Engineer: The target is the flagellar protein FlaF from Phyllobacterium, possibly just one domain of it: MYQARYDDIMNDGADEARERERSLFDQSIVMLEAARDESGYASKGVEAVYFTSRLWMIVIEDLGSPANGLPPQLRASLISIGLFILRQLEAIRQETSRDYDSIIDITKTIRDGL

The starting antibody Fv, numbered sequentially along its heavy chain (HC) and light chain (LC), is: VH: QVQLQQSGSEMARPGASVKLPCKASGDIFDFRPIHWVKQRHGHGPEWIGNIQPERGKTNYAEKFKNKVTLTVDRSSRTVYMHLSRLTSEDSAVYYCTRRSFLSEEYYWGQGTSLTVSS VL: DILMTQTPLSLPVSLGDQASISCRSSQNFLNSDGNIYREWYLQRPGQSPKLLIYKTSMRASGVPDRFSGSGSGTDFTLKISRVEAEDLGIYYCFQSYSRHRTFGGGTKLEIK

Computed backbone of the complex, before any changes:
Amino acid sequence: MYQARYDDIMNDGADEARERERSLFDQSIVMLEAARDESGYASKGVEAVYFTSRLWMIVIEDLGSPANGLPPQLRASLISIGLFILRQLEAIRQETSRDYDSIIDITKTIRDGL
Amino acid sequence: QVQLQQSGSEMARPGASVKLPCKASGDIFDFRPIHWVKQRHGHGPEWIGNIQPERGKTNYAEKFKNKVTLTVDRSSRTVYMHLSRLTSEDSAVYYCTRRSFLSEEYYWGQGTSLTVSS
Amino acid sequence: DILMTQTPLSLPVSLGDQASISCRSSQNFLNSDGNIYREWYLQRPGQSPKLLIYKTSMRASGVPDRFSGSGSGTDFTLKISRVEAEDLGIYYCFQSYSRHRTFGGGTKLEIK
Repeated sequence: MYQARYDDIMNDGADEARERERSLFDQSIVMLEAARDESGYASKGVEAVYFTSRLWMIVIEDLGSPANGLPPQLRASLISIGLFILRQLEAIRQETSRDYDSIIDITKTIRDGL
Repeated sequence: QVQLQQSGSEMARPGASVKLPCKASGDIFDFRPIHWVKQRHGHGPEWIGNIQPERGKTNYAEKFKNKVTLTVDRSSRTVYMHLSRLTSEDSAVYYCTRRSFLSEEYYWGQGTSLTVSS
Repeated sequence: DILMTQTPLSLPVSLGDQASISCRSSQNFLNSDGNIYREWYLQRPGQSPKLLIYKTSMRASGVPDRFSGSGSGTDFTLKISRVEAEDLGIYYCFQSYSRHRTFGGGTKLEIK
């Protein structure tokens, strides 16, 4: 089976690109849930914060371009959400918060609207 | 503001090789393939192939498989298209393009005009 | 290789006219969801192609509602209900399925 390589080739059409975006948010959710369920501030938290922070930095940067094509008000709303999530992730990274659930809930809402 | 930056013009002689850069902005570089499109004057566009920058995985249209090689330098967020054994049929504008995030749009470079002449 | 045939190759119009452009593929290649979709692009002189229609009938953001797309199987149509000067240029249909990404040959929309 040509799982990973075939998926890379097949998954850049219109519907496949949307599904790939959805999968990135799914991966963030899975990692955040695993970190939430782990005791203390351990390795799963580091990995979840890194992946989710990188995801939202990518989202914010791409949505910052008028050439992105989404309506300006929607772009601004998603950027604001992303900035909030990045602040929450920084607090988790600094061990001043363990509120994974707020980030998970928002991320699920965004995924489900894709 | 420029998502994909290309060189403006390139000149080459028949039989030579050329290396065309496409510099991407933003960390999405690692998550999206960069595609290349050829457009000869007076003709429609032709898809050449793509490269996934994170793993360097490439895919080529059959007619370009032995003409084109795509490479990536992740540290500079630059993809290179190598064209070999140039002929006058290779004279064209070459675009790089990448799908935007959460949208159906593609970002397009401004295109590189390649002229192959003796 | 998929052959994407657009008709007409040149479409002279007067401003305010309705315009219709057809796109036919030689074979059906399905997207991952089992459907066949077409994109339509407009290319003005000296510019890269700009997306108008995706998924056969969905207008891209900022595209006026005078543009509409329809079709299924191998036959797809782009219509412009009232041509304006900004609509002039070359229209391309496009489709992708795995390694079969193909543009049509183009239709030049121009003033009579």

Analyst: All structures and binding outcomes here are computed predictions, and none has been measured.

Engineer: Does HC Y107W make this binder stickier to the target?

Analyst: No, it is predicted to be less sticky, so the starting design remains the reference. In CDR-H3, HC Y107 hydrogen bonds to the side chain and backbone of target D62 and rests against D62, S65, A67 and N68. Tryptophan keeps only the S65 and A67 contacts, probably because its larger ring has no hydroxyl to reach D62.

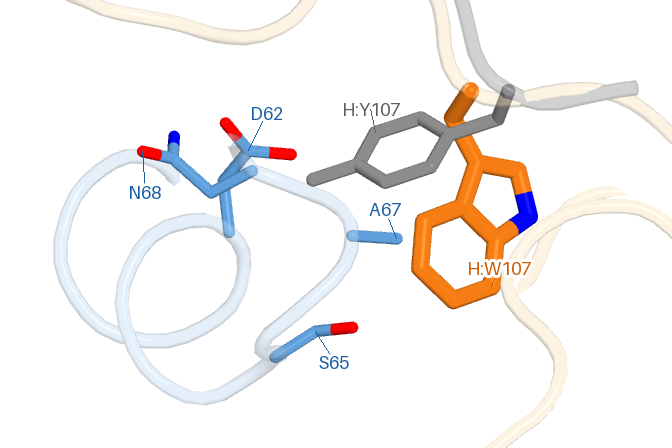
HC Y107W beside target D62, S65, A67 and N68, with the old side chain gray, the new one orange and target residues blue. In every panel, a dashed line is a polar contact in that particular model; the text goes by what most predictions agree on, which may be fewer bonds.

Engineer: Consider HC F101N. Does it raise, lower or preserve binding?

Analyst: It lowers predicted binding sharply. HC F101, also in CDR-H3, lies against target E21, L24, F25, V59 and D62, while its backbone hydrogen bonds to D62 and N68. The mutant cannot be placed reliably on the target. A short, polar asparagine is likely a poor filler for this partly hydrophobic site.

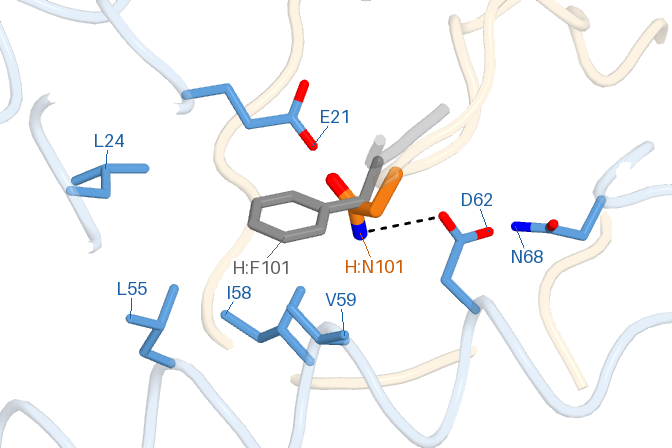
HC F101N with target E21, L24, L55, I58, V59, D62 and N68.

Engineer: How would you tag LC S32N: better, worse or tie?

Analyst: A predicted tie, so the reference stays. LC S32 in CDR-L1 hydrogen bonds to target E16, whereas asparagine finds no lasting partner. Elsewhere, LC R101 gains a hydrogen bond to the backbone of target D12. Either that compensates, or the serine's bond contributes little.

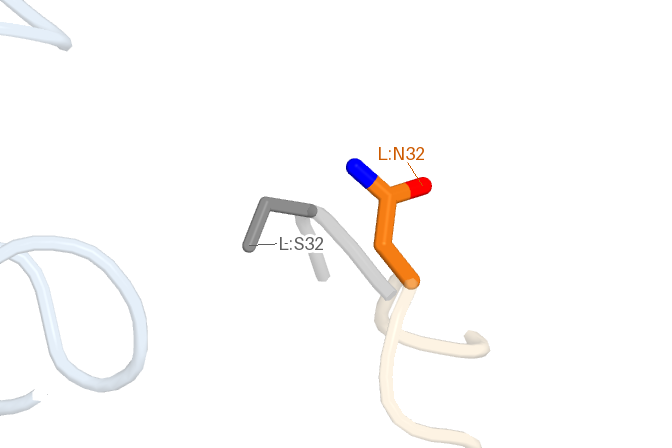
LC S32N, with the old binder laid onto the new pose and no target residue near enough to draw.

Engineer: Should HC D27N be avoided?

Analyst: Not necessarily; it is modelled as neutral, though it isn't kept. This CDR-H1 position touches target I58 with either residue, and the asparagine's backbone adds a hydrogen bond to target E61. The pose shifts: HC F31 and F101 gain contacts with target L55 and I58 respectively, while HC I28 leaves I58 and HC F101 leaves F25. The gains and losses seem to cancel.

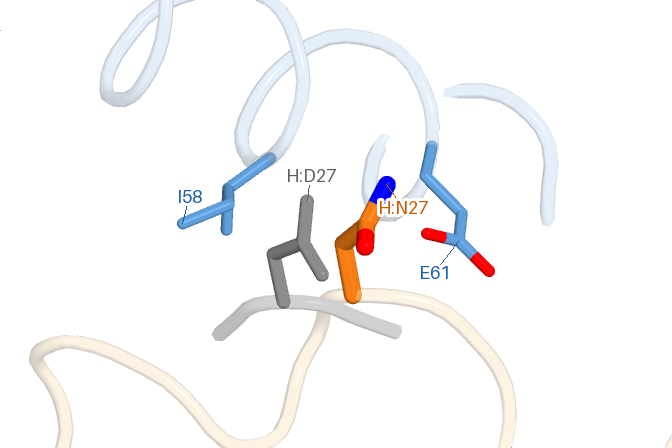
HC D27N near target I58 and E61.

Engineer: Would HC E105P make the binder better?

Analyst: Probably, yes. Predicted binding improves, and this mutant becomes the reference. The CDR-H3 glutamate touches target N68 and G69, and proline touches only G69. The gains lie elsewhere: HC D27 forms a salt bridge with target R54, and HC R99 and LC R101 hydrogen bond to the backbones of target D12 and N11 respectively. Proline restricts the backbone, so it may hold the loop in a shape that seats the whole antibody better.

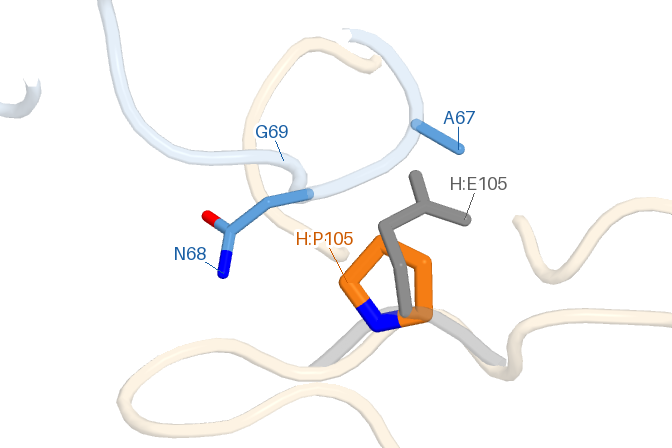
HC E105P beside target A67, N68 and G69.

Engineer: Is HC I28S a stronger binder than the reference?

Analyst: No, it is predicted to be much weaker. HC I28 in CDR-H1 leans on target I58, a hydrophobic pairing. With serine, no dependable complex emerges, perhaps because it is too small and polar to take isoleucine's place.

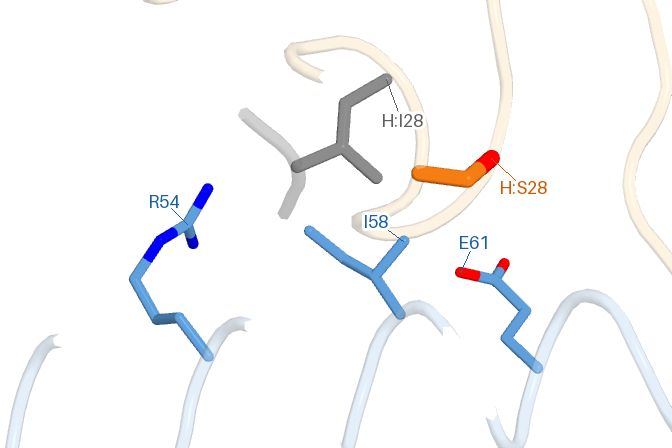
HC I28S with target R54, I58 and E61.

Engineer: Does HC I28F make it stickier?

Analyst: No, far less sticky in the prediction. Phenylalanine could offer target I58 a hydrophobic surface too, yet the binding pose becomes uncertain. Taken with serine, that suggests the shape of the side chain matters as well as its oiliness.

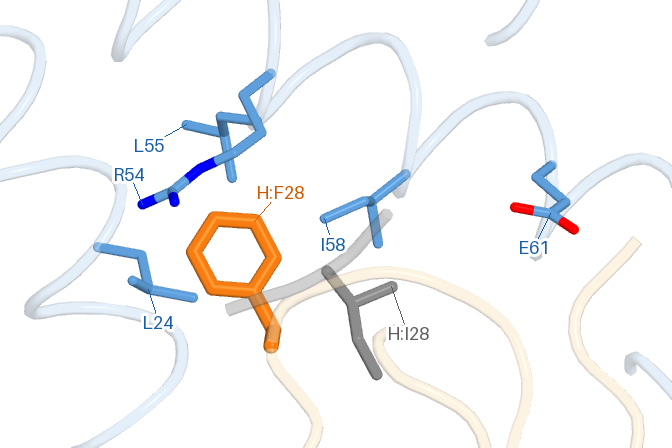
HC I28F among target L24, R54, L55, I58 and E61.

Engineer: Take HC R32L. Does binding rise, fall or hold?

Analyst: Predicted binding falls steeply, with no clear pose. In the reference this CDR-H1 arginine only grazes target R20, so its contacts don't explain the loss. It does form a salt bridge with target E21 in the starting design, so positive charge may be useful near this acidic surface.

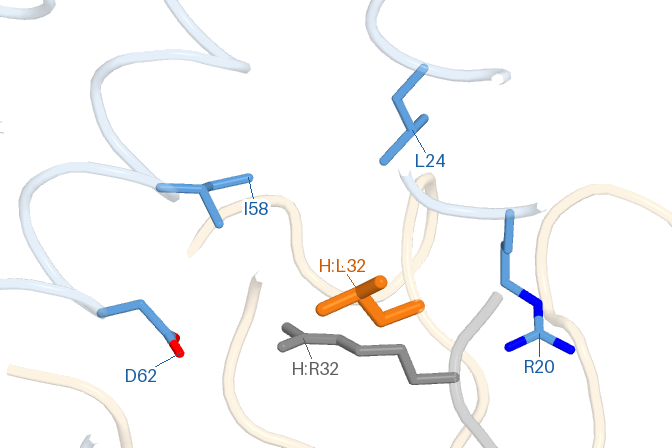
HC R32L with target R20, L24, I58 and D62.

Engineer: Better, worse or tie for HC F101G?

Analyst: Worse by a wide margin, as computed. In the reference, the phenylalanine contacts target E21, L24, V59 and D62. Glycine yields no trustworthy pose. It presumably leaves that space empty and may loosen the backbone that bonds to target D62 and N68.

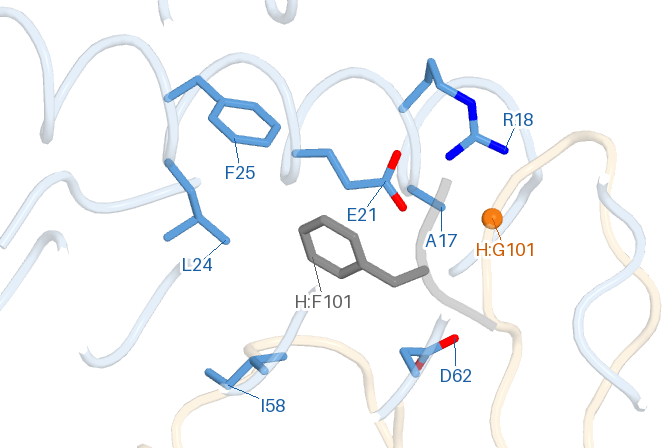
HC F101G, laid onto the earlier design's pose, with target A17, R18, E21, L24, F25, I58 and D62.

Engineer: Is LC S61R one to avoid?

Analyst: Yes, predicted binding drops heavily. LC S61 in CDR-L2 just brushes target G69 and L70, and with arginine the antibody has no settled position. Such light contacts say little about why, though a long, charged side chain may not fit beside that target loop.

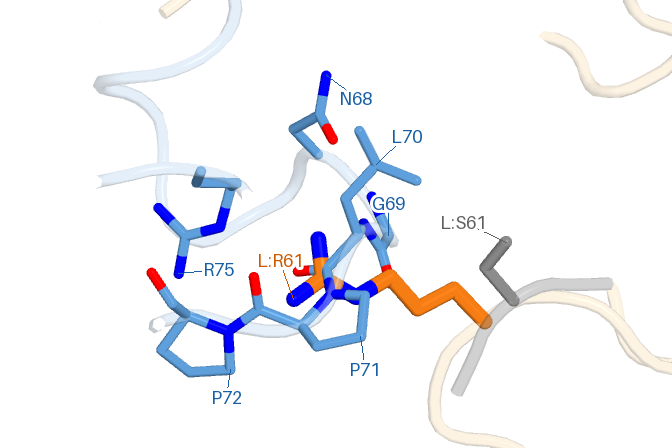
LC S61R, laid onto the earlier design's pose, with target N68, G69, L70, P71, P72 and R75.

Engineer: Would HC I28L, R99V and S100N together with LC S61L improve the binder?

Analyst: Probably not; the prediction looks far worse and gives no reliable pose. In the reference, HC I28 meets target I58, HC S100 meets N68, and LC S61 skims G69 and L70. HC R99 in CDR-H3 touches target A14 and hydrogen bonds to the D12 backbone, which a valine side chain cannot do. That is a plausible cost, but no single mutation of the four can be blamed.

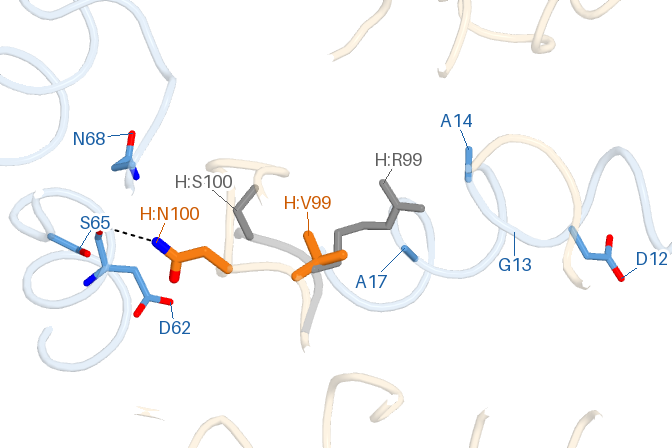
HC R99V and S100N with target D12, G13, A14, A17, D62, S65 and N68.

Engineer: Does HC Y107R bind more strongly than the reference?

Analyst: No, it is expected to bind much more weakly. The tyrosine now hydrogen bonds to target D62 and N68 while lying against S65 and A67. Arginine could in principle pair with D62, but no convincing complex forms. Since tryptophan also loses ground, the site seems to favor tyrosine's particular combination of ring and hydroxyl.

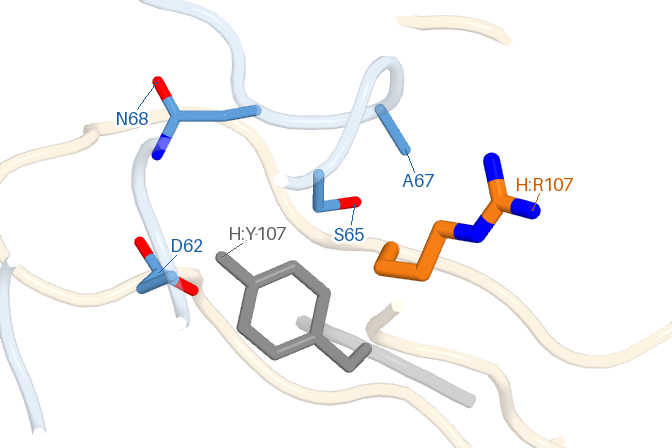
HC Y107R beside target D62, S65, A67 and N68.

Engineer: Do HC P33Y, S100H and L102D plus LC R99Y make it stickier?

Analyst: No, predicted stickiness falls a long way, and the pose is unresolved. In the reference, HC P33 in CDR-H1 sits against target I9 and D12, HC S100 touches N68, and LC R99 in CDR-L3 forms a salt bridge with D7. HC L102 contacts target E21, L63 and L114, so aspartate there would put a negative charge beside a glutamate and two leucines. That looks unfavorable, but this mutant cannot separate the four effects.

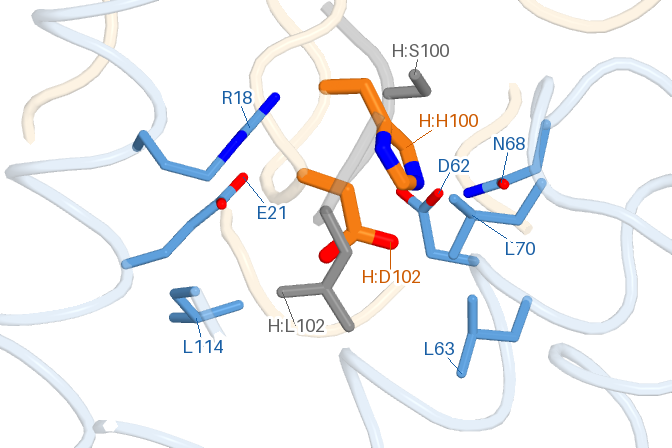
HC L102D and S100H, laid onto the earlier design's pose, with target R18, E21, D62, L63, N68, L70 and L114.

Engineer: Consider HC I28Y. Does it raise, lower or preserve binding?

Analyst: It greatly lowers predicted binding. The isoleucine's contact with target I58 gives way to an uncertain pose, as with serine and phenylalanine. A compact, branched side chain may be needed to fit here or to shape CDR-H1.

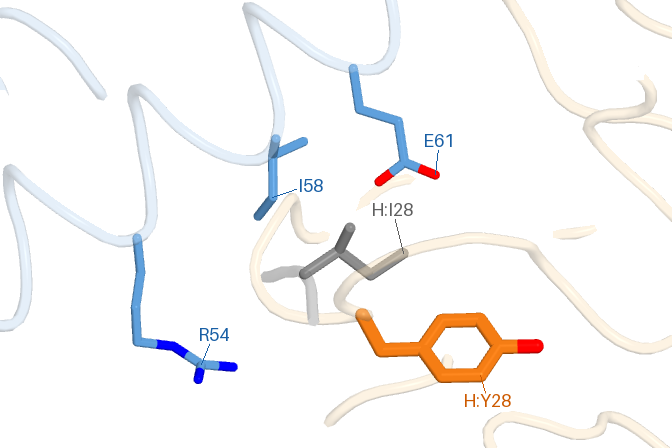
HC I28Y near target R54, I58 and E61.

Engineer: Which tag does HC F29M get: better, worse or tie?

Analyst: Better in the prediction, and it becomes the reference, keeping HC E105P. The CDR-H1 phenylalanine touches target F51, R54 and I58, while methionine touches only R54. HC R32 gains contact with target R20, and HC L102 loses L63. These contacts don't account for the gain, though a flexible side chain might let the loop settle more easily.

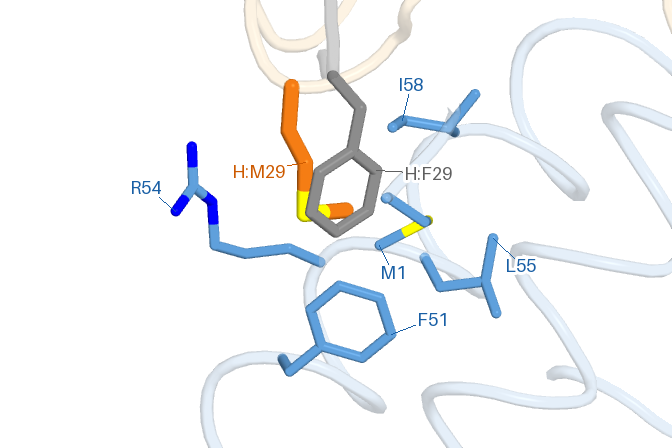
HC F29M with target M1, F51, R54, L55 and I58.

Engineer: Should the combination of HC Q52N and F101M with LC Y37E and R99G be avoided?

Analyst: No, it boosts predicted binding, and all four mutations are kept. HC 52 in CDR-H2 trades target Y6 and M10 for I9. HC M101 loses target L24 and I58 but keeps E21, V59, D62 and the backbone bonds to D62 and N68. Unlike asparagine or glycine, methionine is probably long and hydrophobic enough for this site.

LC R99 has no steady partner in the reference, whereas the glycine's backbone hydrogen bonds to target N11. LC 37 in CDR-L1 goes from grazing target D15 to touching G13, though its new negative charge lies near E16. HC S103 also rearranges its hydrogen bonds around target N68 and G69, while HC S100 loses one to N68. The gain belongs to the set, since none of the four appears alone.

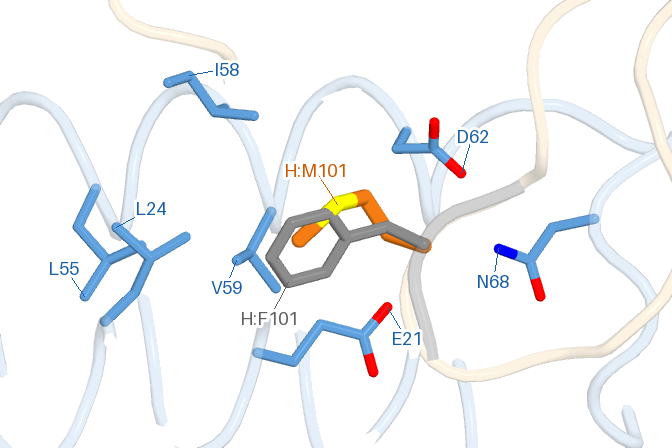
HC F101M with target E21, L24, L55, I58, V59, D62 and N68.

Engineer: Which design is best overall?

Analyst: The one carrying HC F29M, Q52N, F101M and E105P with LC Y37E and R99G. It has a confidently modelled interface and is predicted to bind far better than the start: VH: QVQLQQSGSEMARPGASVKLPCKASGDIMDFRPIHWVKQRHGHGPEWIGNINPERGKTNYAEKFKNKVTLTVDRSSRTVYMHLSRLTSEDSAVYYCTRRSMLSEPYYWGQGTSLTVSS VL: DILMTQTPLSLPVSLGDQASISCRSSQNFLNSDGNIEREWYLQRPGQSPKLLIYKTSMRASGVPDRFSGSGSGTDFTLKISRVEAEDLGIYYCFQSYSGHRTFGGGTKLEIK

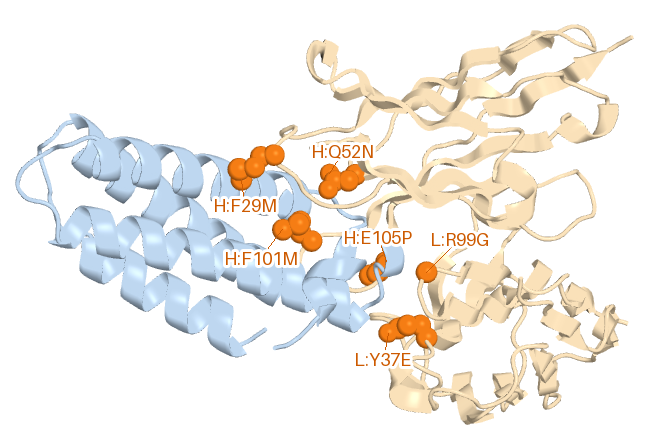
The whole final complex, with the target pale blue, the binder pale orange and side chains that differ from the start as orange spheres.

Engineer: What does this target want from a binder?

Analyst: The predictions favor an interface centered on CDR-H3. That means a sizeable hydrophobic residue at HC 101, phenylalanine or methionine, against target E21, V59 and D62, with leucine next door reaching L114. They favor tyrosine at HC 107 for target D62 and N68, and proline at HC 105 beside G69. In CDR-H1 they prefer isoleucine at 28, methionine at 29 and arginine at 32.

Complementary charges surround this core in the final model: HC R32 pairs with target D62, HC R99 with D12, HC D27 with R54, HC E104 with R18, and LC K55 with D15. Of those pairs' binder residues, HC D27 tolerates asparagine in the starting design.

The predictions argue against asparagine or glycine at HC 101, tryptophan or arginine at HC 107, serine or aromatic rings at HC 28, leucine at HC 32, and arginine in place of the small LC S61.